# YCII-related domain-containing protein: nanobody interface notes

Target: YCII-related domain-containing protein, from Flaviesaturariibacter, sequence MFLINLTYRVAPDEVDRHLDAHRVFLERGYADGHFICSGPKAPRTGGIILARGDYDSIMRLIAEDPFYVHSVAEYHLQEFQPTMWAKGFDLTPGPSPGGEG

Starting nanobody, numbered sequentially from its first residue: QVQLQESGGGLVAAGGSLRLSCAASGNISSFDDMGWYRQAPGKERELVASILREGYKLYADSVKGRFTISRDNAKNTVYLAMASLKPEDTAVYYCAAYRYRRSGGSVTILGANIYWGQGTQVTVSS

Co-folded model of the target and the binder:
């Protein structure tokens, strides 16, 4: 799994110019089953994405992020292997991607 | 220090073809992402095409089916084959390369790790 930490390197109005397209990128990551949760930092200096997948799959998604393409944010990716989780947040590889249980 | 040098630009009639080359001073297999951007007068720089280290290719919608990005590691060169050129493709084309920083099982992508060429002019006349 990956913790993806974005830090904005442009003014807030420049971030906002790309925000709608960035949300489309996020929706694709959720639809593909890679993104688990995401949100703005507090204070709003960037965002965090918790993602499942291998490195190459995650990097392909990031390459399409408008924040990457337009250099809006710097990215720090930390890979980790979850071994513990709350009930209702099962972070193991699903019981069967493709229905194999 | 990495240096990128574009070539292959010029004047071409609409419907014509050009092949842009970007020669790198370093080993291009060490870059995580290489690509072509373009900037027309009075417009913002936009992504045209990129290729990731593992070979995954991305294209702007406006060039899909007409442009092809490729790389040749032996020649340290990235190519953009442009076909069916249109007047709206007129721009300065820039080569860009990203090398991600890796440390302690993490990956960092910084704006300062982006290397840019000087640009090559492509002009498409109708």
């Amino acid at each position: 799994m990956f913790l993806i930490n974005l830090t904005y390197r442009v003014a807030p109005d420049e971030v906002d110019r790309h925000l709608d397209a960035h949300r489309v990128f996020l929706e694709r990551g959720y639809a593909d089953g890679h993104f688990i949760c995401s949100g703005p930092k507090a204070p709003r200096t960037g965002g965090i994405i918790l993602a499942r997948g291998d490195y190459d799959s995650i990097m392909r998604l990031i390459a399409e992020d408008p924040f990457y393409v337009h250099s809006v944010a710097e990215y720090h990716l930390q890979e980790f292997q979850p071994t513990m989780w709350a009930k209702g947040f099962d972070l193991t590889p699903g019981p069967s991607p493709g229905g194999e249980g | 220090q990495v240096q990128l040098q574009e070539s292959g630009g010029g004047l071409v009639a609409a419907g014509g073809s050009l092949r842009l080359s970007c020669a790198a001073s370093g080993n291009i297999s060490s870059f995580d992402d290489m690509g072509w951007y373009r900037q027309a007068p009075g417009k913002e720089r936009e992504l045209v095409a990129s290729i990731l280290r593992e070979g995954y290719k991305l294209y702007a919608d406006s060039v899909k089916g007409r442009f092809t990005i490729s790389r040749d590691n032996a020649k340290n060169t990235v190519y953009l084959a442009m076909a069916s050129l249109k007047p709206e493709d007129t721009a300065v084309y820039y080569c860009a390369a990203y090398r991600y920083r890796r440390s302690g099982g993490s990956v960092t992508i910084l704006g300062a790790n982006i290397y840019w060429g000087q640009g090559t002019q492509v002009t498409v006349s109708s």

Nothing here has been measured: the structures are modelled, and each verdict on binding is a prediction drawn from a model's own score of the interface.

## CDR2 facing Asp56 and Arg60

Trial 1 is Glu54His, in the binder's CDR2. In the starting design, which is the first running best, Glu54 packs against the target's Asp56 and forms a salt bridge with its Arg60. The substitution is predicted to be very damaging, and the running best stands. The model cannot place the new complex reliably, so the contacts of His54 are unknown. A likely reason is the loss of the negative charge that pairs with Arg60.

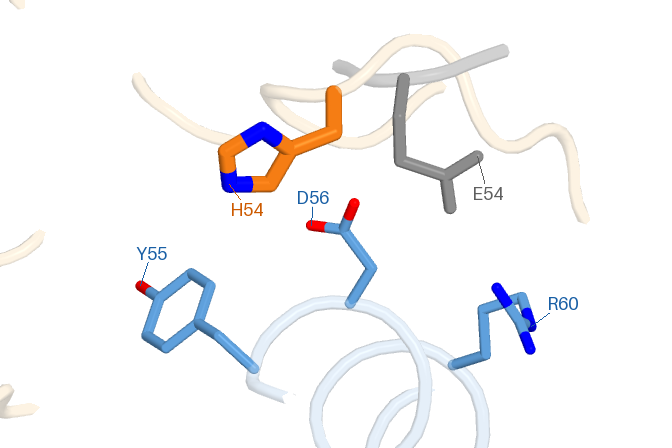
Close-up of Glu54His, with the old side chain in gray, the new one in orange and the target's Tyr55, Asp56 and Arg60 in blue. Dashes in these pictures mark polar contacts in a single prediction; the text counts only contacts that most of the models share.

## The CDR3 stretch along Tyr75 to Gln78

Trial 2 is Gly105Ala/Ile109Met. Gly105 makes a hydrogen bond through its backbone to the target's Gln78. Ile109 packs against the target's Met59, Tyr68 and Tyr75, and also pairs backbone to backbone with Tyr75. Predicted binding is far weaker with the two changes, and neither is kept. No trustworthy placement emerges. Both substitutions alter side-chain size in a closely packed stretch, which may be the trouble, but the trial cannot say which matters more.

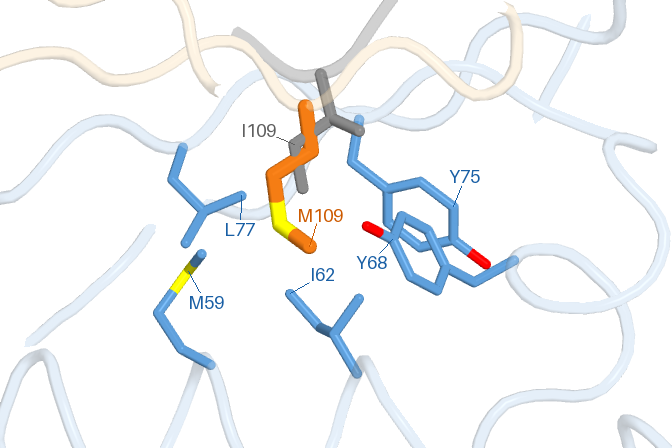
Close-up of Ile109Met with the target's Met59, Ile62, Tyr68, Tyr75 and Leu77.

Trial 3 is Val107Ile/Ile109Phe. Val107 packs on the target's Tyr55 and shares a backbone-to-backbone hydrogen bond with Leu77; Ile109 has the contacts just described. The pair is predicted to destabilize the complex severely, so the running best is unchanged. Again the modelled position is too uncertain to read. Both new side chains are larger, and the space here may not admit them, though the two effects cannot be separated.

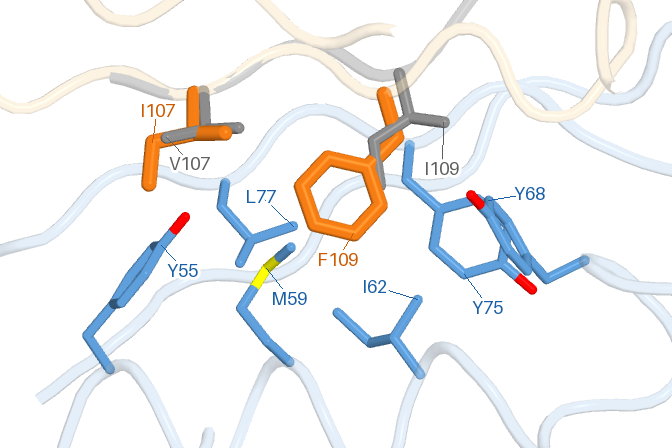
Close-up of Val107Ile/Ile109Phe with the target's Tyr55, Met59, Ile62, Tyr68, Tyr75 and Leu77.

Trial 4 is Ile109Leu, a single substitution at the residue that packs on the target's Met59, Tyr68 and Tyr75. It is predicted to be harmful, and Ile109 stays. The new contacts cannot be given with confidence. Leucine matches isoleucine in size and greasiness but branches differently, so the shape of the side chain probably matters here as well as its hydrophobicity.

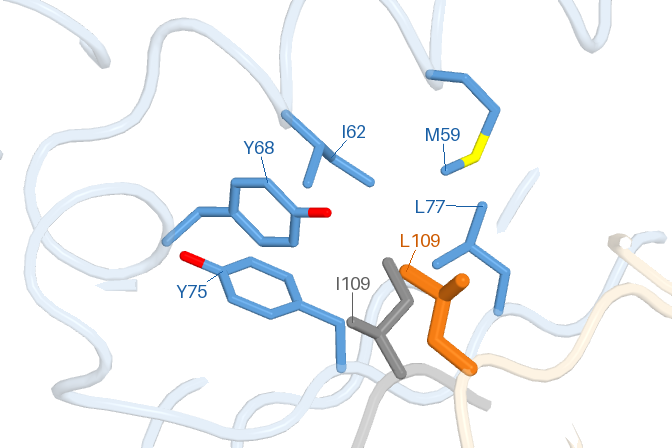
Close-up of Ile109Leu with the target's Met59, Ile62, Tyr68, Tyr75 and Leu77.

Trial 5 is Tyr100Trp/Val107Phe. Tyr100 packs on the target's Met59 and hydrogen-bonds to Tyr68, while Val107 sits against Tyr55 and pairs with the backbone of Leu77. Together the changes are predicted to be highly damaging, and they are dropped. The model offers no dependable arrangement. Two bulkier aromatic side chains may crowd this surface; which one does more harm is left open.

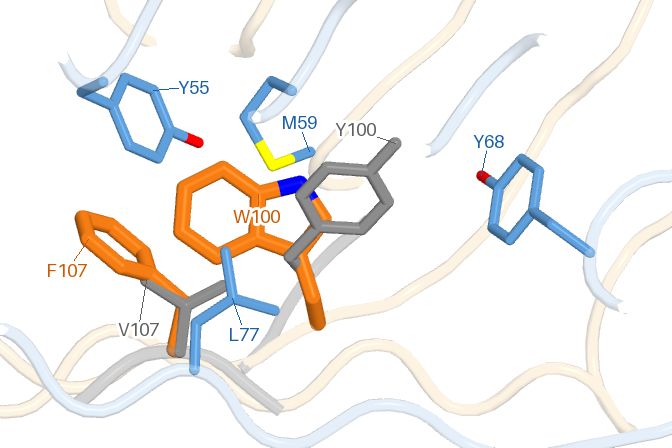
Close-up of Tyr100Trp/Val107Phe with the target's Tyr55, Met59, Tyr68 and Leu77.

## From the Arg60 pocket to Tyr68

Trial 6 is Glu54Asp, at the CDR2 position that packs on the target's Asp56 and pairs with Arg60. Predicted binding is stronger, and Asp54 joins the running best. It keeps the packing and the salt bridge, although its charge lies close to the like charge of the target's Asp56, and the binder's Tyr56 loses a hydrogen bond to Glu64. The contacts therefore do not explain the gain; the shorter acid may simply fit better.

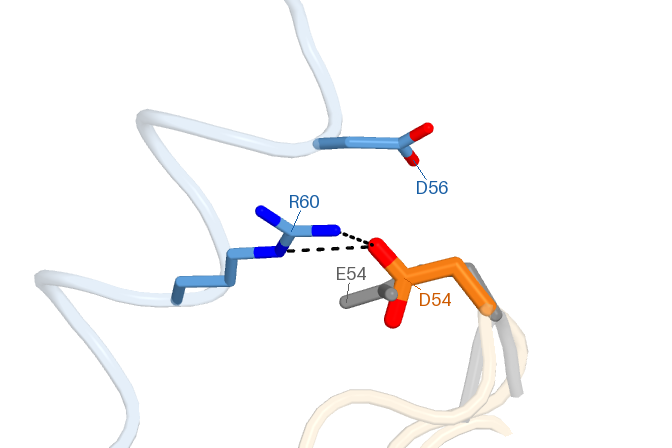
Close-up of Glu54Asp with the target's Asp56 and Arg60.

Trial 7 is Tyr100Arg, in CDR3. Tyr100 now packs on both Met59 and Tyr68 of the target and hydrogen-bonds to Tyr68. The substitution is predicted to destabilize the complex, so Tyr100 remains. Arg100 still packs on Met59 but loses Tyr68. Nearby, Val107 gives up its contacts with Tyr55 and Leu77, and Asp54 its packing on Asp56, despite small gains from Tyr37, Leu52 and Thr108. Replacing a flat aromatic ring with a charged chain probably suits this greasy patch poorly.

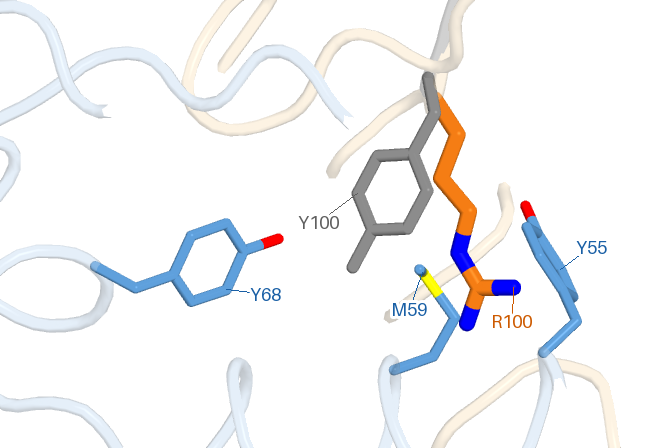
Close-up of Tyr100Arg with the target's Tyr55, Met59 and Tyr68.

Trial 8 is Tyr98Met, also in CDR3, where Tyr98 packs on the target's Tyr68. The change is predicted to be advantageous and is carried forward. Met98 packs on the same tyrosine, and the binder's Asp33 now packs there too. A slimmer, more flexible side chain may let the surroundings settle more closely around Tyr68.

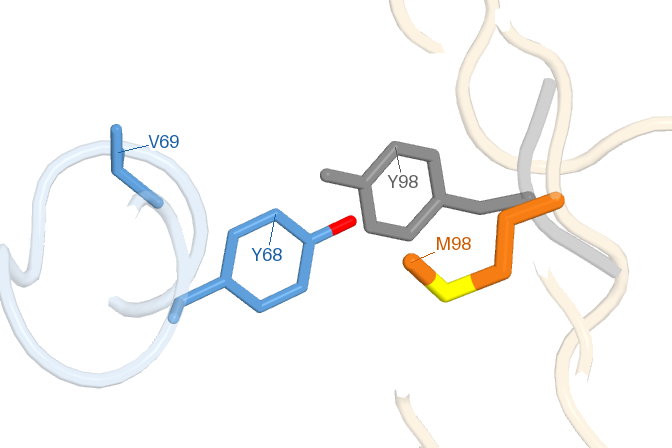
Close-up of Tyr98Met with the target's Tyr68 and Val69.

Trial 9 is Thr108Asp. Thr108 lies near the target's Tyr75 and His76 but makes only slight contact with them. Predicted binding is much weaker, and the substitution is not kept. Asp108 touches the same two residues just as lightly, while Asp33 and Tyr100 lose their packing on Tyr68. The new negative charge gains no salt bridge in return, which may be part of the cost.

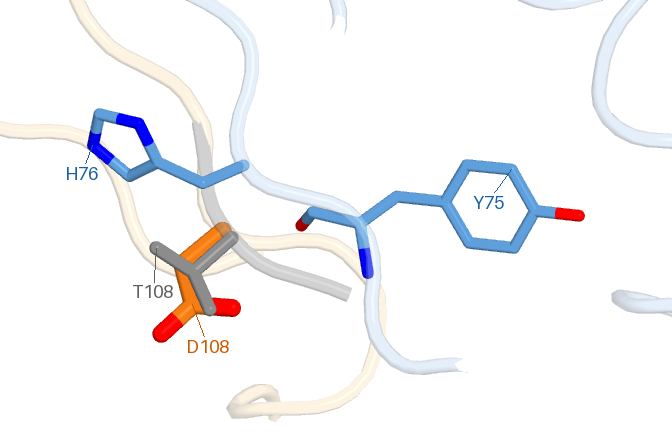
Close-up of Thr108Asp with the target's Tyr75 and His76.

Trial 10 is Met98Arg/Thr108Ser. Met98 packs on the target's Tyr68, and Thr108 grazes Tyr75 and His76. The pair is predicted to stabilize the complex, and both changes enter the running best. Arg98 keeps the packing and adds a side-chain hydrogen bond to the backbone of Tyr68; Ser108 touches what Thr108 did. The backbone of Gly111 also gains a hydrogen bond to Glu74. The long, polar arginine offers a plausible reason, but the two substitutions were not tested apart.

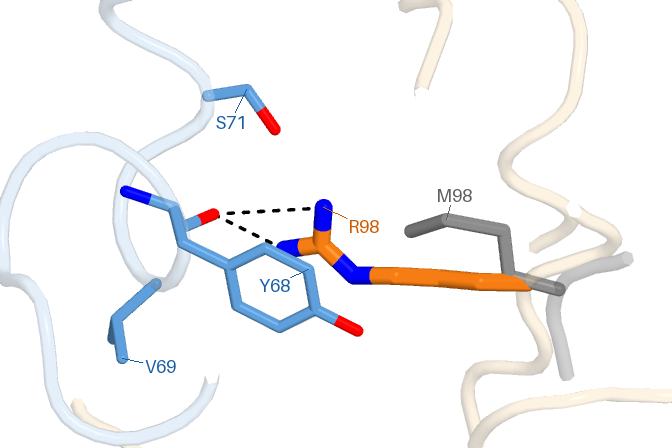
Close-up of Met98Arg with the target's Tyr68, Val69 and Ser71.

## CDR1 and CDR3 around Tyr68

Trial 11 is Asp33Asn, in CDR1. Asp33 hydrogen-bonds to the target's Tyr68 and packs against it. This substitution is predicted to be severely harmful, and Asp33 stays. Asn33 keeps the hydrogen bond but not the packing. Elsewhere, Asp54 no longer packs on Asp56 and Gly111 loses its bond to Glu74, while Ile109 gains packing on Ile62. The two side chains are nearly the same size, so the missing negative charge is the likeliest cause, though the contacts show no obvious partner for it.

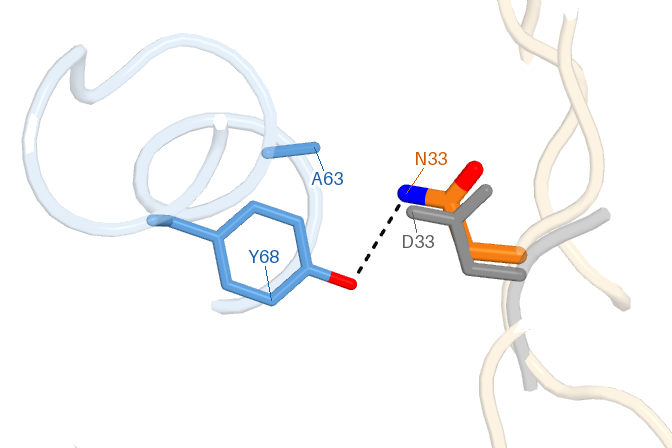
Close-up of Asp33Asn with the target's Ala63 and Tyr68.

Trial 12 is Tyr100Phe, which removes only the hydroxyl from a ring that packs on the target's Met59 and Tyr68 and hydrogen-bonds to Tyr68. It is predicted to be tolerated, with binding about level, so the running best does not change. Phe100 keeps the packing and loses the hydrogen bond, while Leu52 adds contact with Met59. The aromatic ring seems to matter more here than the hydroxyl.

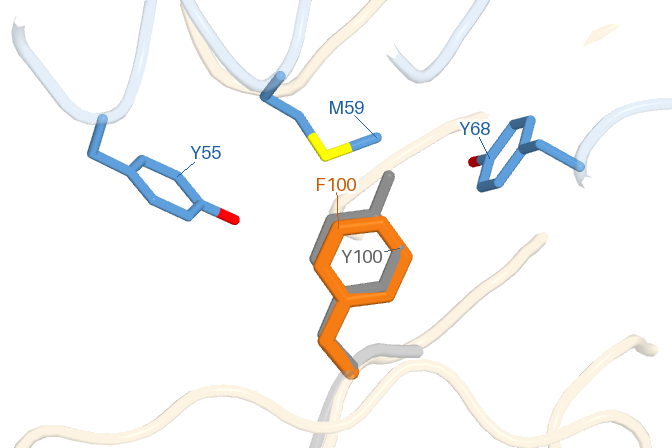
Close-up of Tyr100Phe with the target's Tyr55, Met59 and Tyr68.

## Positions 54 and 98 together

Trial 13 is Asp54Glu/Arg98Gln. Asp54 packs on the target's Asp56 and pairs with Arg60; Arg98 packs on Tyr68 and bonds to its backbone. Predicted binding is weaker, and both old residues stay. Glu54 still packs on Asp56 but loses the salt bridge, and Gln98 makes only faint contact with Tyr68. Tyr56 regains its hydrogen bond to Glu64, while the binder's Glu44 comes near the target's Glu14, a like charge. Lost charge pairing and a shorter reach at 98 may both contribute.

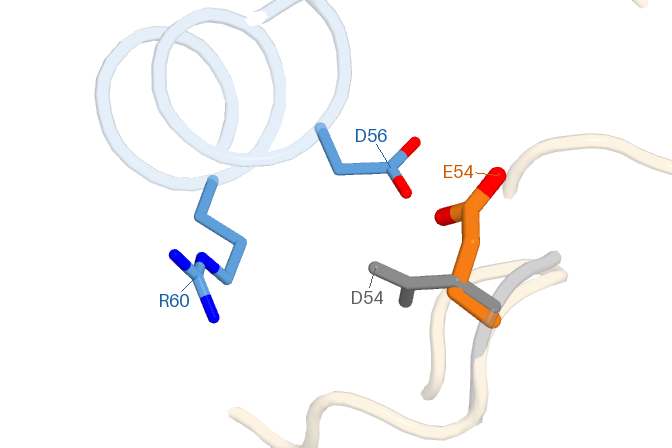
Close-up of Asp54Glu with the target's Asp56 and Arg60.

Trial 14 is Asp54Thr/Arg98Ile, at the same two positions and so with the same contacts at stake. The combination is predicted to be extremely damaging and is set aside. The modelled interface is too uncertain to describe. Both substitutions remove charge and polar contacts, a reasonable suspicion, but the blame cannot be divided.

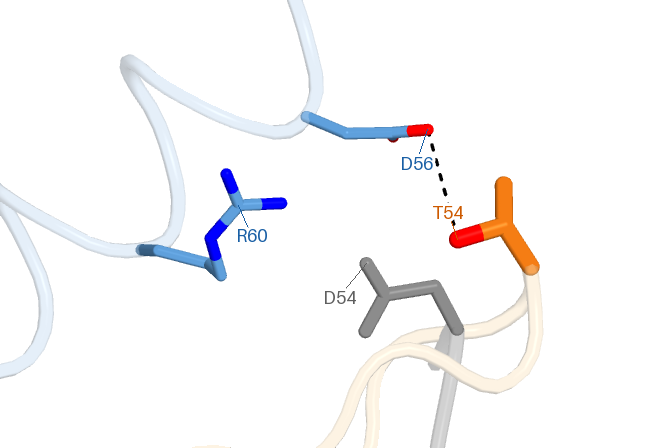
Close-up of Asp54Thr with the target's Asp56 and Arg60.

Trial 15 is Arg98Phe alone, replacing the side chain that packs on the target's Tyr68 and bonds to its backbone. It is predicted to destabilize the complex greatly, and Arg98 remains. Where Phe98 would sit is unclear. A rigid aromatic ring cannot replace arginine's hydrogen bond, which probably accounts for some of the loss.

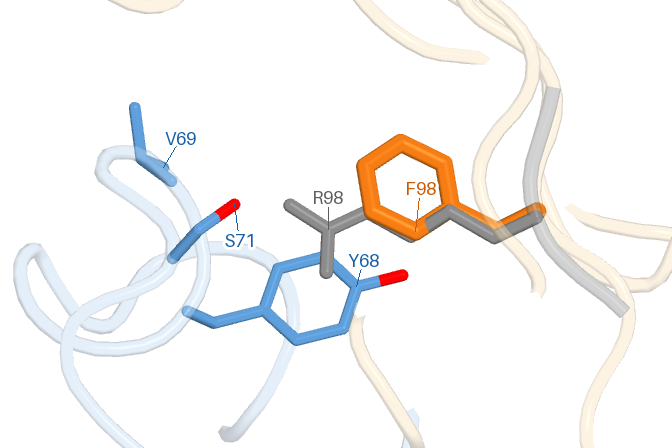
Close-up of Arg98Phe with the target's Tyr68, Val69 and Ser71.

## CDR2 beside Glu64 and the end of CDR3

Trial 16 is Leu58Lys/Gly111Leu. Leu58, in CDR2, packs on the target's Ala63 and Glu64; Gly111, late in CDR3, hydrogen-bonds to Glu74 through its backbone. The pair is predicted to be helpful, and both substitutions are carried forward. Lys58 packs on Glu64 and hydrogen-bonds to the backbone of Ala63. Leu111 keeps the backbone bond and packs on Arg9, Ser71 and Glu74, and Tyr56 again bonds to Glu64. A positive charge near Glu64 and a larger greasy contact surface are both plausible reasons, with their shares unknown.

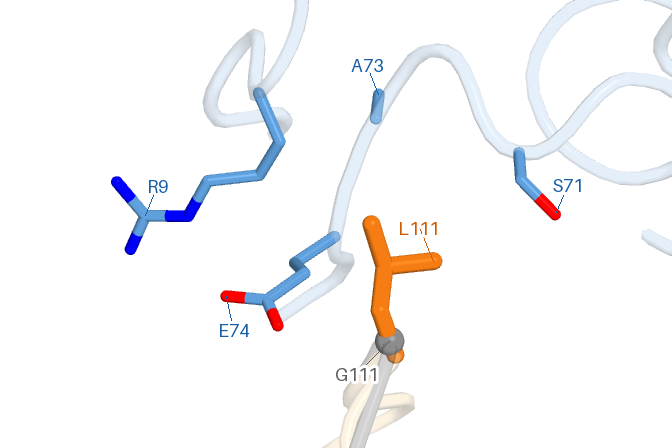
Close-up of Gly111Leu with the target's Arg9, Ser71, Ala73 and Glu74.

Trial 17 is Asp54Thr/Tyr56Asp. The binder's Asp54 packs on the target's Asp56 and pairs with Arg60; the binder's Tyr56 packs on Arg60 and bonds to Glu64. The double change is predicted to be harmless, leaving binding about level, and the running best is kept. Thr54 still packs on the target's Asp56, and the binder's new Asp56 forms a salt bridge with Arg60. An acid at either position may satisfy that arginine.

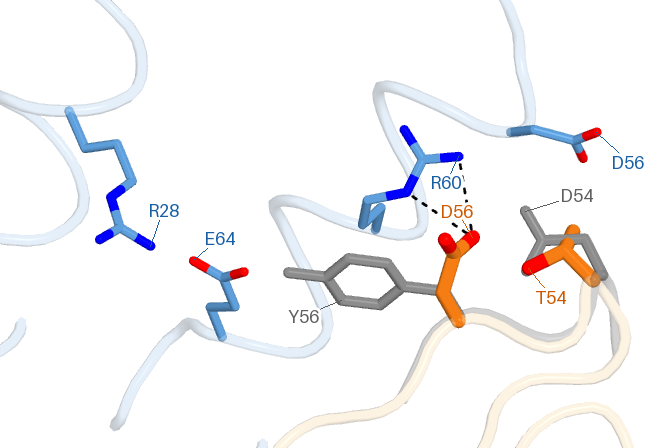
Close-up of Asp54Thr/Tyr56Asp with the target's Arg28, Asp56, Arg60 and Glu64.

Trial 18 is Ala112Leu, near the end of CDR3, where Ala112 only brushes the target's Glu74. Predicted binding is essentially unchanged, and Ala112 stays. Leu112 touches Glu74 no more than alanine did, so the added bulk seems to find nothing to pack against.

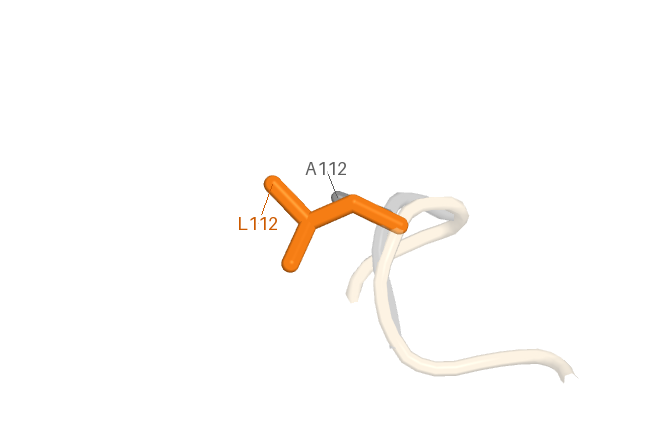
Close-up of Ala112Leu, where no target residue is close enough to be drawn.

The overall best is the design reached in trial 16. It carries Glu54Asp, Leu58Lys, Tyr98Arg, Thr108Ser and Gly111Leu, and its predicted binding is far stronger than that of the starting design.

Final design: QVQLQESGGGLVAAGGSLRLSCAASGNISSFDDMGWYRQAPGKERELVASILRDGYKKYADSVKGRFTISRDNAKNTVYLAMASLKPEDTAVYYCAARRYRRSGGSVSILLANIYWGQGTQVTVSS

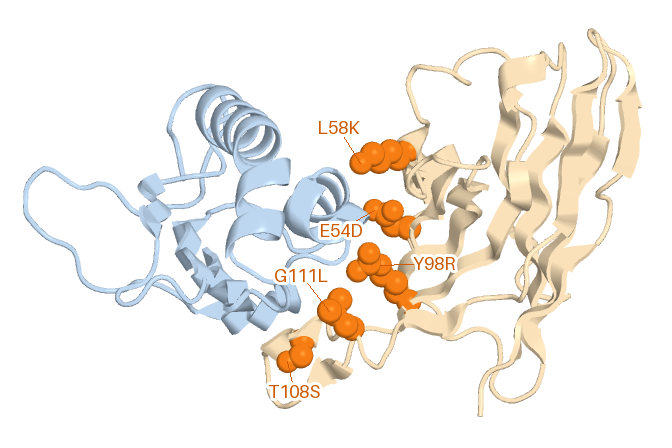
The whole final complex, with the target in pale blue, the binder in pale orange and the side chains that differ from the start as orange spheres.

## What this target wants from a binder

The predictions favor a CDR3 that runs along the target's Tyr75 to Glu79 through backbone hydrogen bonds, with Ile109 packed among Met59, Tyr68 and Tyr75. Leucine is worse at 109, and methionine and phenylalanine fail in combinations. Larger side chains at 107 also fail, though only alongside other changes.

Around the target's Tyr68, they favor an acid at 33, an aromatic ring at 100 and a long, flexible side chain at 98. Arginine appears in the best design, methionine improves on tyrosine, and phenylalanine is best avoided. At 108, a small neutral residue is safer than an acid.

Arg60 calls for a negative charge from CDR2. Aspartate at 54 is the favored source, and one at 56 seems able to take over when 54 is threonine. Lysine at 58, near Glu64, and leucine at 111, against Arg9, Ser71 and Glu74, are favored as a pair; their separate worth is untested.